The binder covers a largely helical patch, with its adjoining loops and the edge of a strand, on a stress-response A/B barrel domain-containing protein from Talaromyces sect. Islandici. All structures and binding outcomes described here are computed, and none has been measured experimentally.

Target sequence: MPIYHIVLFKLKEGAASEDKLKELATQAKGLIGTVPGLISLEANKPLASTAAAAQGYNAGLVAVLENEEALAGYTEKANNPTATKWREELVTESLVYDLVA

Starting binder, an 88-residue miniprotein: GKPPTKKELRRIKAASREVFEDSVDIIENGPYLPTFTAPIFYFDEDGNVDVKFIEIDLKDEEKKEEAIKELQEAYDEFMKKIDELLNQ

This is the structural model for those sequences.
């Protein structure tokens, strides 16, 4: 049963944060093929029409994993130095929610 | 690691196209980044898919053009190999 790994971020405001989100999303998609069982990954800012309901979360990521083993492998790879630097520089809060489909 | 299945190769093919297109867009249209660290998919010596990264100076137009050519060449080589494996 696939797992939808959902991460919401509160990023510092500004154009640099938006460009860095696009860079992060592109780099994170590079993990497809290197993490067994990682099916897909999307990361973006919220849909404008519903963003007011997002309670200050201004970036989100959804990774679809085949199973828990795949999620563990993804988590290990997602703690790479580039991603860690991005989180330290730009992220003030995050929320992780793993939904089983 | 195990060699990718054809189902996994189709996922990787789609991801490689998207990553390449997004990387070129960032290089051409990312005005607020001084650099971009772009992912490149490749096959290692054992036939497994891996990714490496190149850092591009986005303030230097010659370096940007060189990077796009490097990304295009790597993308074309990777996609050719993917298609060969999918057609076996």
């Amino acid at each position: 049963m696939p797992i939808y790994h959902i991460v919401l971020f509160k990023l510092k405001e500004g154009a640099a944060s938006e460009d860095k989100l696009k860079e992060l999303a592109t780099q994170a998609k590079g993990l497809i093929g290197t993490v067994p069982g990682l099916i897909s990954l999307e990361a973006n800012k919220p849909l404008a029409s519903t963003a007011a309901a997002a309670q200050g979360y201004n970036a989100g990521l959804v990774a679809v994993l085949e199973n828990e083993e795949a999620l563990a492998g993804y988590t290990e790879k997602a703690n790479n130095p580039t991603a860690t630097k991005w989180r330290e520089e730009l992220v003030t809060e995050s929320l992780v929610y793993d939904l089983v489909a | 690691g195990k060699p990718p299945t054809k189902k996994e190769l189709r996922r990787i093919k789609a991801a490689s196209r998207e990553v390449f297109e997004d990387s070129v867009d960032i290089i051409e249209n990312g005005p607020y980044l001084p650099t971009f660290t772009a992912p490149i998919f490749y096959f290692d010596e054992d036939g497994n898919v891996d990714v490496k990264f190149i850092e591009i100076d986005l303030k230097d137009e010659e370096k940007k053009e060189e990077a796009i050519k490097e990304l295009q060449e790597a993308y074309d080589e990777f996609m050719k190999k993917i298609d060969e494996l999918l057609n076996q």

The binder's first helix runs past target K22, K29, I32 and I39. A loop then wraps around target D19, and two strands cover the stretch from target E23 to T34. Substitutions always refer to the binder, and each variant is built on and compared with the best design so far.

Variant 1 introduces A15N, D22S and G30A and ranks better than the start. In the binder's first helix, N15 keeps the contact with target I32 and adds a hydrogen bond to the backbone of target K29. S22 hydrogen-bonds to target T26, which the aspartate only grazed, and loop residue A30 rests against target D19. Short polar side chains appear to suit this helix face, although the gain cannot be assigned to any one substitution. All three are carried forward.

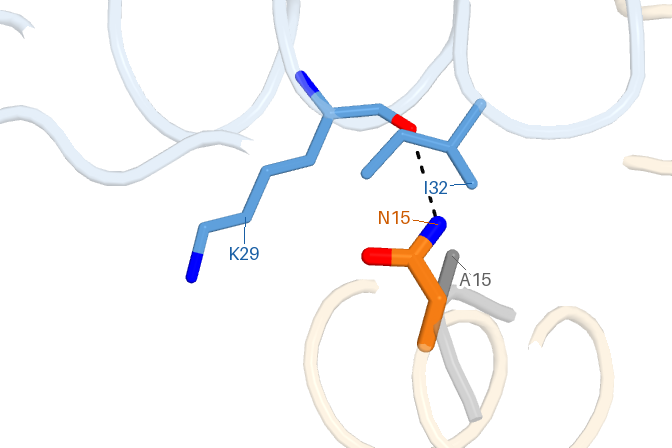
A15N beside target K29 and I32, with the old side chain in gray, the new one in orange and target residues in blue. Only one of the repeated predictions is pictured each time, with dashes for its possible hydrogen bonds; a bond that most other predictions lack is treated as absent in the text.

Variant 2, with R11F, V19I and L33F, is predicted to weaken binding greatly. In the helix, F11 lies against target I39 and S40 but cannot make the arginine's hydrogen bond to the I39 backbone, while I19 extends to target T26. In the loop, F33 gives up target D19 for W86, and neighboring Y32 loses its backbone hydrogen bond to D19. The added bulk may disturb the loop's fit.

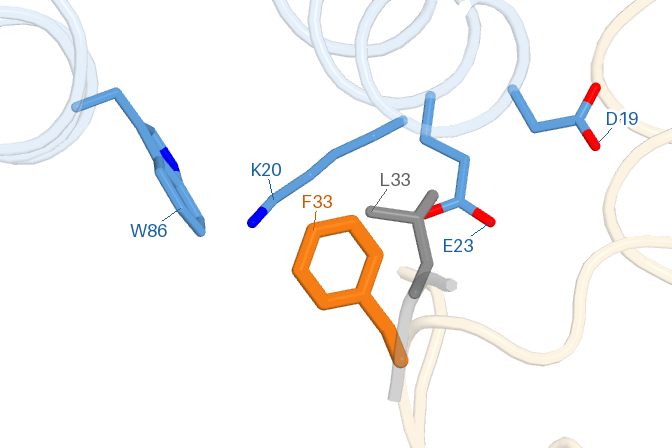
L33F with target D19, K20, E23 and W86.

Variant 3 combines Y32R, F36Y and D50T and ranks far worse. Binder Y32 lay against target A15 and A16 and made a backbone hydrogen bond to target D19, whereas R32 only brushes D19 despite its complementary charge. On the strands, Y36 still covers target E23 and position 50 remains peripheral. The loosened loop is the most visible candidate for the loss.

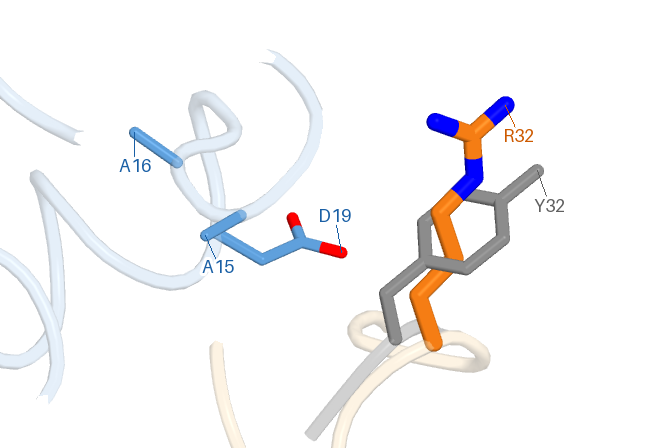
Y32R with target A15, A16 and D19.

In variant 4, N15W, S22T and I26E are predicted to be strongly deleterious. W15 retains a hydrogen bond to the target K29 backbone and spreads over target G33, L38, S40 and L41, but binder I12 and V49 lose contact with G33. T22 lacks the serine's hydrogen bond to target T26, which E26 now supplies. The large indole may gain its contacts at its neighbors' expense.

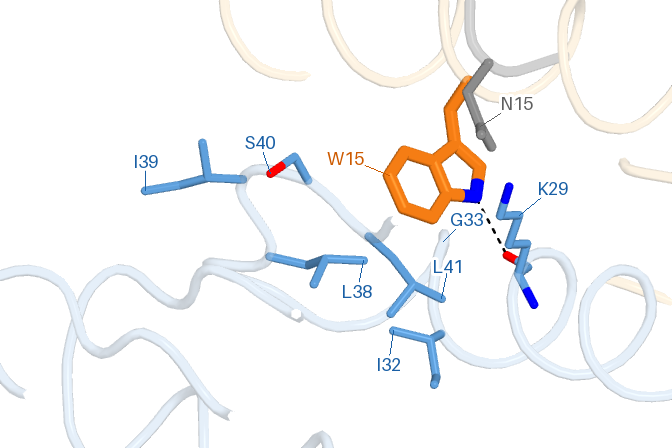
N15W with target K29, I32, G33 and L38 to L41.

Variant 5 carries I12K, N15D and Y32F, and predicted binding diminishes sharply. K12 trades contact with target G33 for a hydrogen bond to the target I32 backbone, and binder R11 leaves target I39. D15 has no persistent partner, plausibly because a carboxylate cannot donate a hydrogen bond to a backbone carbonyl as an amide can. F32 reproduces the tyrosine's contacts, so suspicion falls on the helix substitutions.

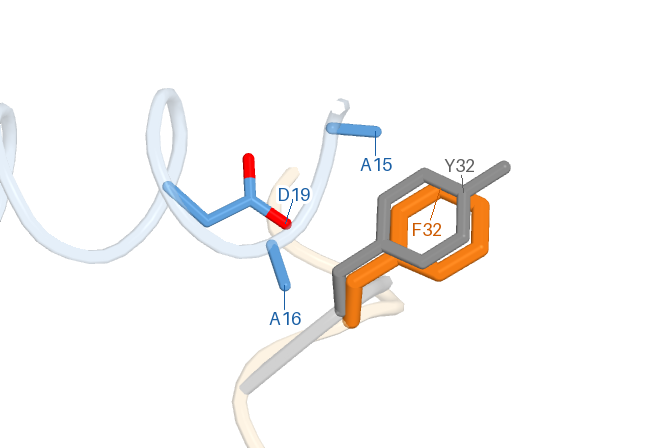
Y32F with target A15, A16 and D19, the old binder superposed on the new pose.

Variant 6 makes the strand substitutions F36A, P39M and V51T and ranks much worse. A36 scarcely reaches target E23, and T51 loses the valine's contacts with target G30 and T34. M39 lies on target Q27, G30 and L31, whereas the proline sat on target T26. The binder shifts as a whole and its R11 comes off target I39, suggesting that the original nonpolar side chains help seat the strands.

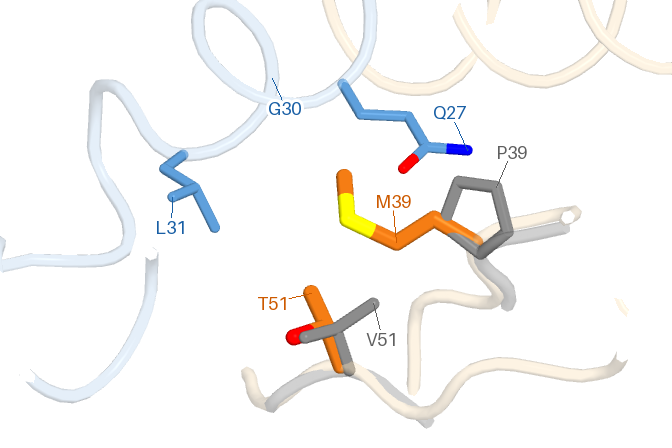
P39M and V51T with target Q27, G30 and L31, the old binder superposed on the new pose.

In variant 7, S22A, P31K and Y32D are together predicted to be neutral. A22 forfeits the hydrogen bond to target T26. In the loop, K31 gains a backbone hydrogen bond to target D19, which proline, lacking an amide hydrogen, cannot donate. D32 keeps its own backbone bond to D19 despite their like charges. Gains and losses may cancel, and the best design so far remains variant 1.

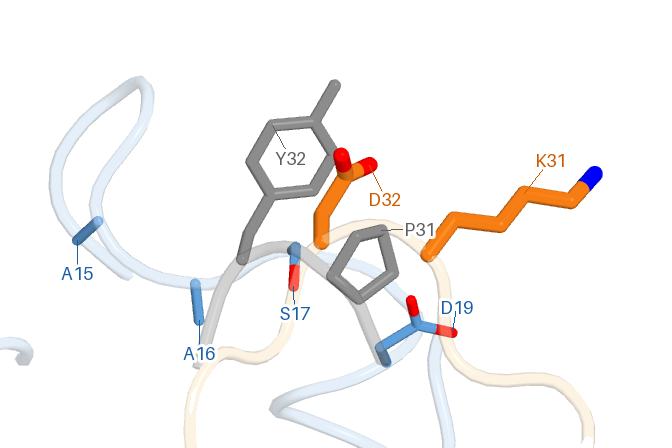
Y32D and P31K with target A15, A16, S17 and D19.

Variant 8, with D25E and T35E, ranks worse. Helix position 25 goes from a marginal contact with target K22 to no lasting contact, and strand position 35 remains at the fringe of target E23. Binder S22 also loses its hydrogen bond to target T26. These small changes do not clearly explain the decline.

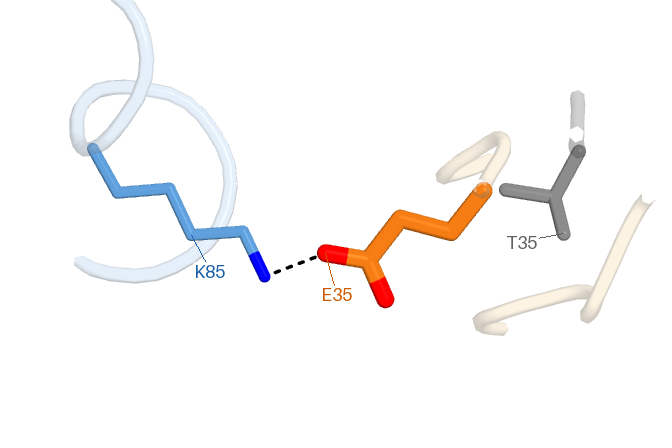
T35E with target K85.

Variant 9 pairs F36N with D50F and is predicted to diminish binding markedly. N36 hardly meets target E23, which the aromatic ring covered, and F50 makes no more of target T34 than the aspartate did. As in variant 6, a smaller residue at binder position 36 accompanies a large loss, although neither variant isolates it.

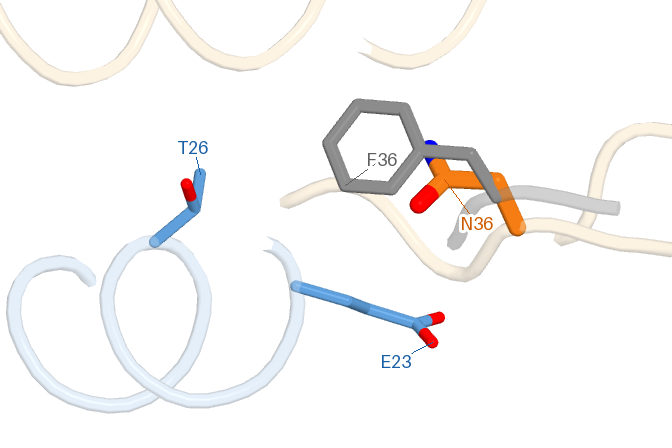
F36N with target E23 and T26.

Variant 10 brings K2R, P31K and F41Q and is predicted to boost binding. Near the binder's N-terminus, R2 reaches target P36, and K31 again makes a backbone hydrogen bond to target D19. On the first strand, Q41 keeps the contact with target G30 and adds hydrogen bonds to the backbones of target G30 and I32. An amide can satisfy exposed main-chain groups that a phenyl ring merely covers. Binder R11 loses its hydrogen bond to target I39, but this becomes the best design so far, with all three substitutions retained.

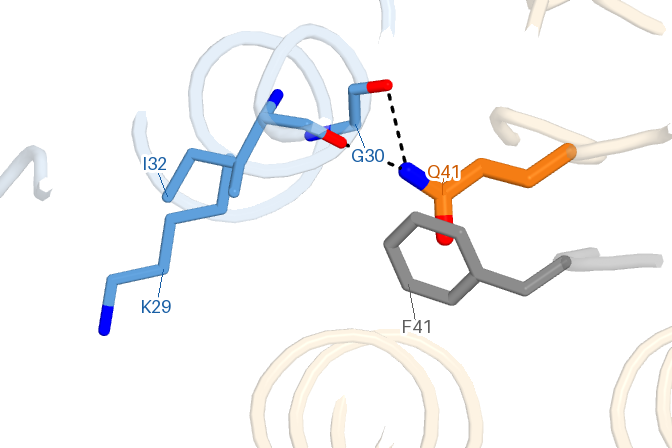
F41Q with target K29, G30 and I32.

Variant 11 adds Y32D and T37D and ranks better. Loop residue D32 keeps the backbone hydrogen bond to target D19 and fits closely against it, despite the like charge. Strand residue D37 loses the backbone bond to target E23 but keeps the one to target Q27, and it gains a hydrogen bond to target T82 and a salt bridge with target K85. A short carboxylate seems well matched to this hydroxyl and amine. Both substitutions join the best design so far.

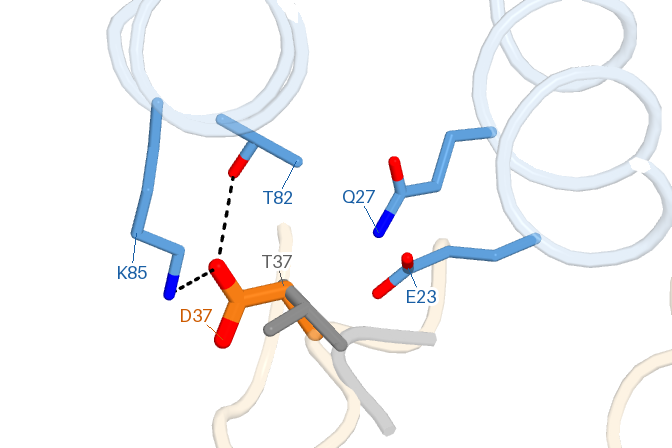
T37D with target E23, Q27, T82 and K85.

Variant 12, comprising N15E, D32E and F53D, is predicted to weaken binding. E15 replaces the hydrogen bond to the target K29 backbone with a salt bridge to that lysine, but comes close to acidic target E42. E32 keeps only the backbone bond to target D19. On the second strand, D53 abandons target Q27 and T82, and binder D37 loses its salt bridge with target K85. The aromatic ring may help hold this end of the interface together.

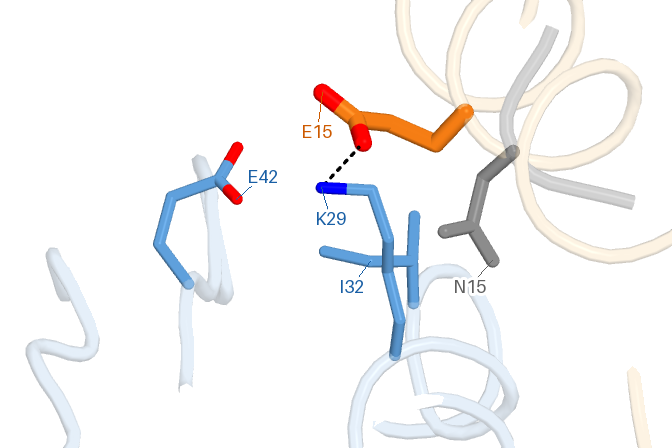
N15E with target K29, I32 and E42.

With E8F and D25T, variant 13 ranks far worse. F8 removes a like-charge approach to target E66 and touches target G33, but binder R2 loses target P36. T25 gives up both the salt bridge and the close contact with target K22. Those losses may contribute, though they do not readily account for so large a drop.

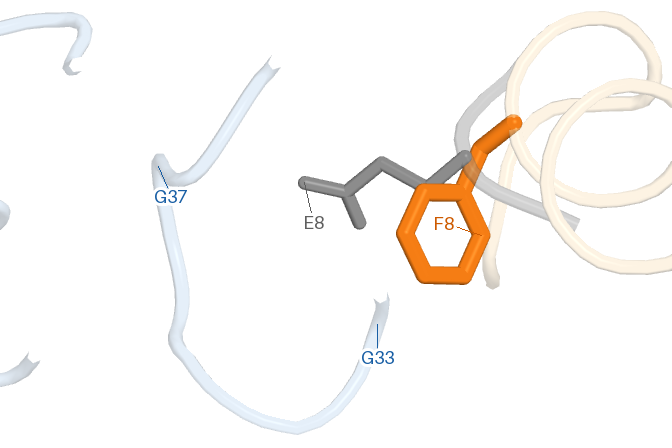
E8F with target G33 and G37.

In variant 14, R11V, V19L and S23F are predicted to be deleterious. V11 still touches target I39, L19 extends from target K29 to T26 and G30, and F23 settles on T26. Meanwhile, binder S22 loses its hydrogen bond to T26, and binder E18 and D25 lose close contact with target K29 and K22, respectively. Larger hydrophobic groups may crowd a helix face that was already well fitted.

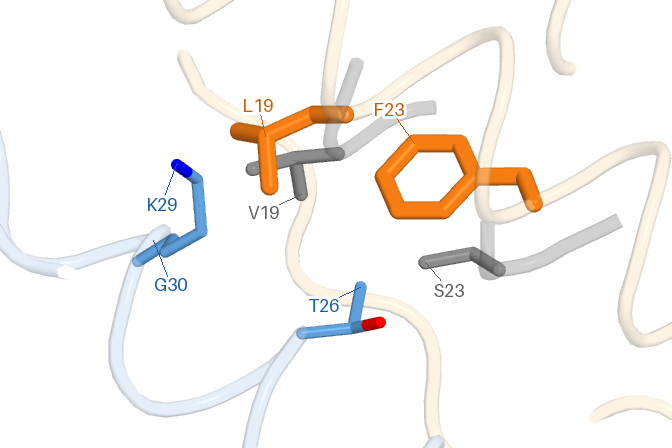
V19L and S23F with target T26, K29 and G30.

Variant 15 contains K31P, D32N and D37T and ranks worse. Neither P31 nor N32 keeps a backbone hydrogen bond to target D19, so removing the like charge brings no evident reward. T37 regains the backbone bond to target E23 but loses target T82 and K85. Both the loop and the strand give up polar contacts, and their shares of the loss cannot be separated.

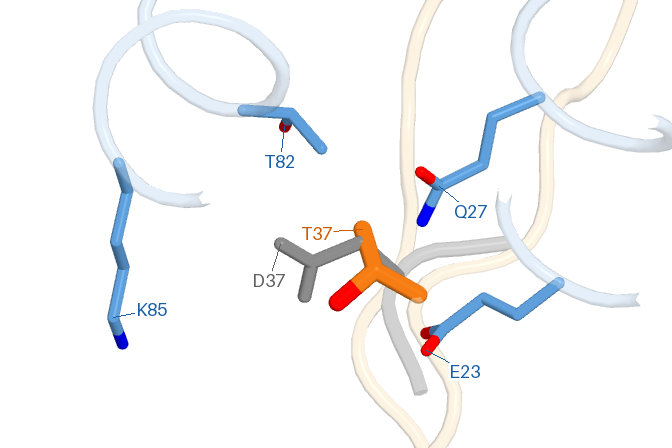
D37T with target E23, Q27, T82 and K85.

Predicted binding weakens in variant 16, which has N15M and A30H. M15 lies against target K29 and I32 without the asparagine's backbone-directed hydrogen bond. H30 only skims target D19, and binder D32 also draws away from it. The result is consistent with a preference for an amide at position 15, a small residue at position 30, or both.

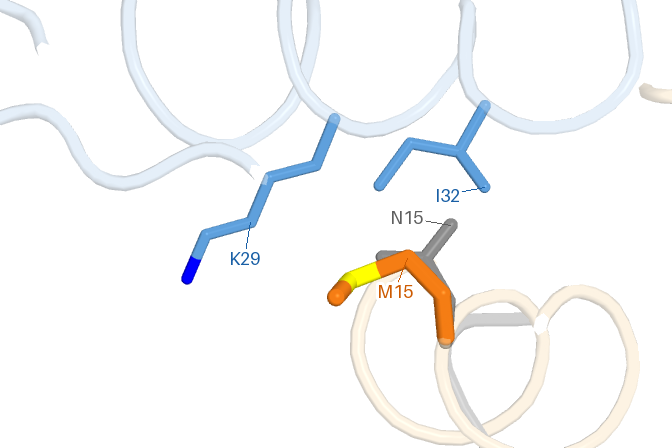
N15M with target K29 and I32.

Variant 17 restores starting residues through N15A, S22D and D37T and is predicted to diminish binding. A15 keeps only the contact with target I32, D22 touches target K22 instead of hydrogen-bonding to target T26, and T37 again loses target T82 and K85. This supports the value of the three polar residues as a group.

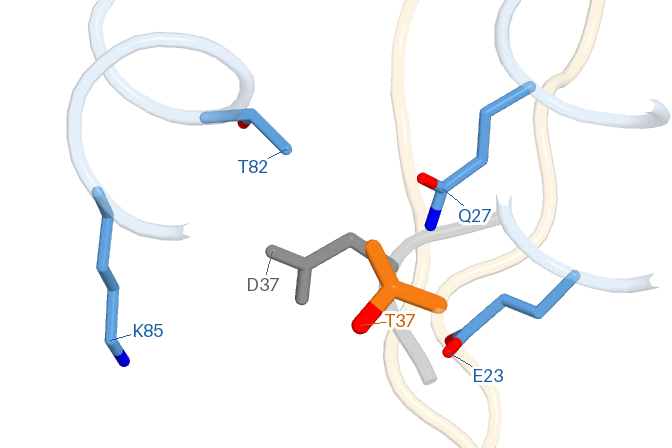
D37T with target E23, Q27, T82 and K85.

The best design overall is variant 11, which carries K2R, A15N, D22S, G30A, P31K, Y32D, T37D and F41Q. It ranks far better than the start, and its interface is predicted with confidence.

Final binder sequence: GRPPTKKELRRIKANSREVFESSVDIIENAKDLPTFDAPIQYFDEDGNVDVKFIEIDLKDEEKKEEAIKELQEAYDEFMKKIDELLNQ

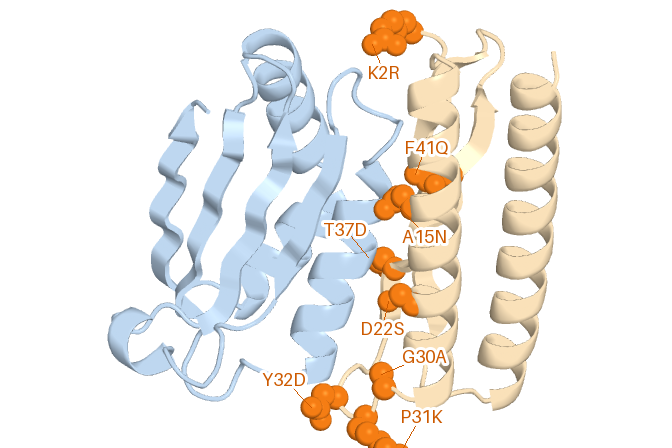
The final complex, with the target in pale blue, the binder in pale orange and the side chains that differ from the start as orange spheres.

On this target, the predictions favor compact polar side chains with specific partners, set among well-fitted nonpolar contacts, although no position was tested alone. Amides at binder positions 15 and 41 engage the target backbone at K29, G30 and I32, and a serine at position 22 meets the hydroxyl of target T26. An aspartate at position 37 links target T82 and K85, while binder E18 and D25 pair with target K29 and K22. Around target D19, the favored loop has a small residue at position 30 and backbone hydrogen bonds from positions 31 and 32, with aspartate tolerated at 32 despite its charge.

The predictions also favor keeping binder R11 against target I39, L33 against target D19 and K20, F36 over target E23, P39 on target T26, V51 on target T34 and F53 over target Q27 and T82. They disfavor combinations that add hydrophobic bulk along the helix, replace the amide at position 15, loosen the loop from target D19, or exchange the phenylalanines at 36 and 53 for small residues.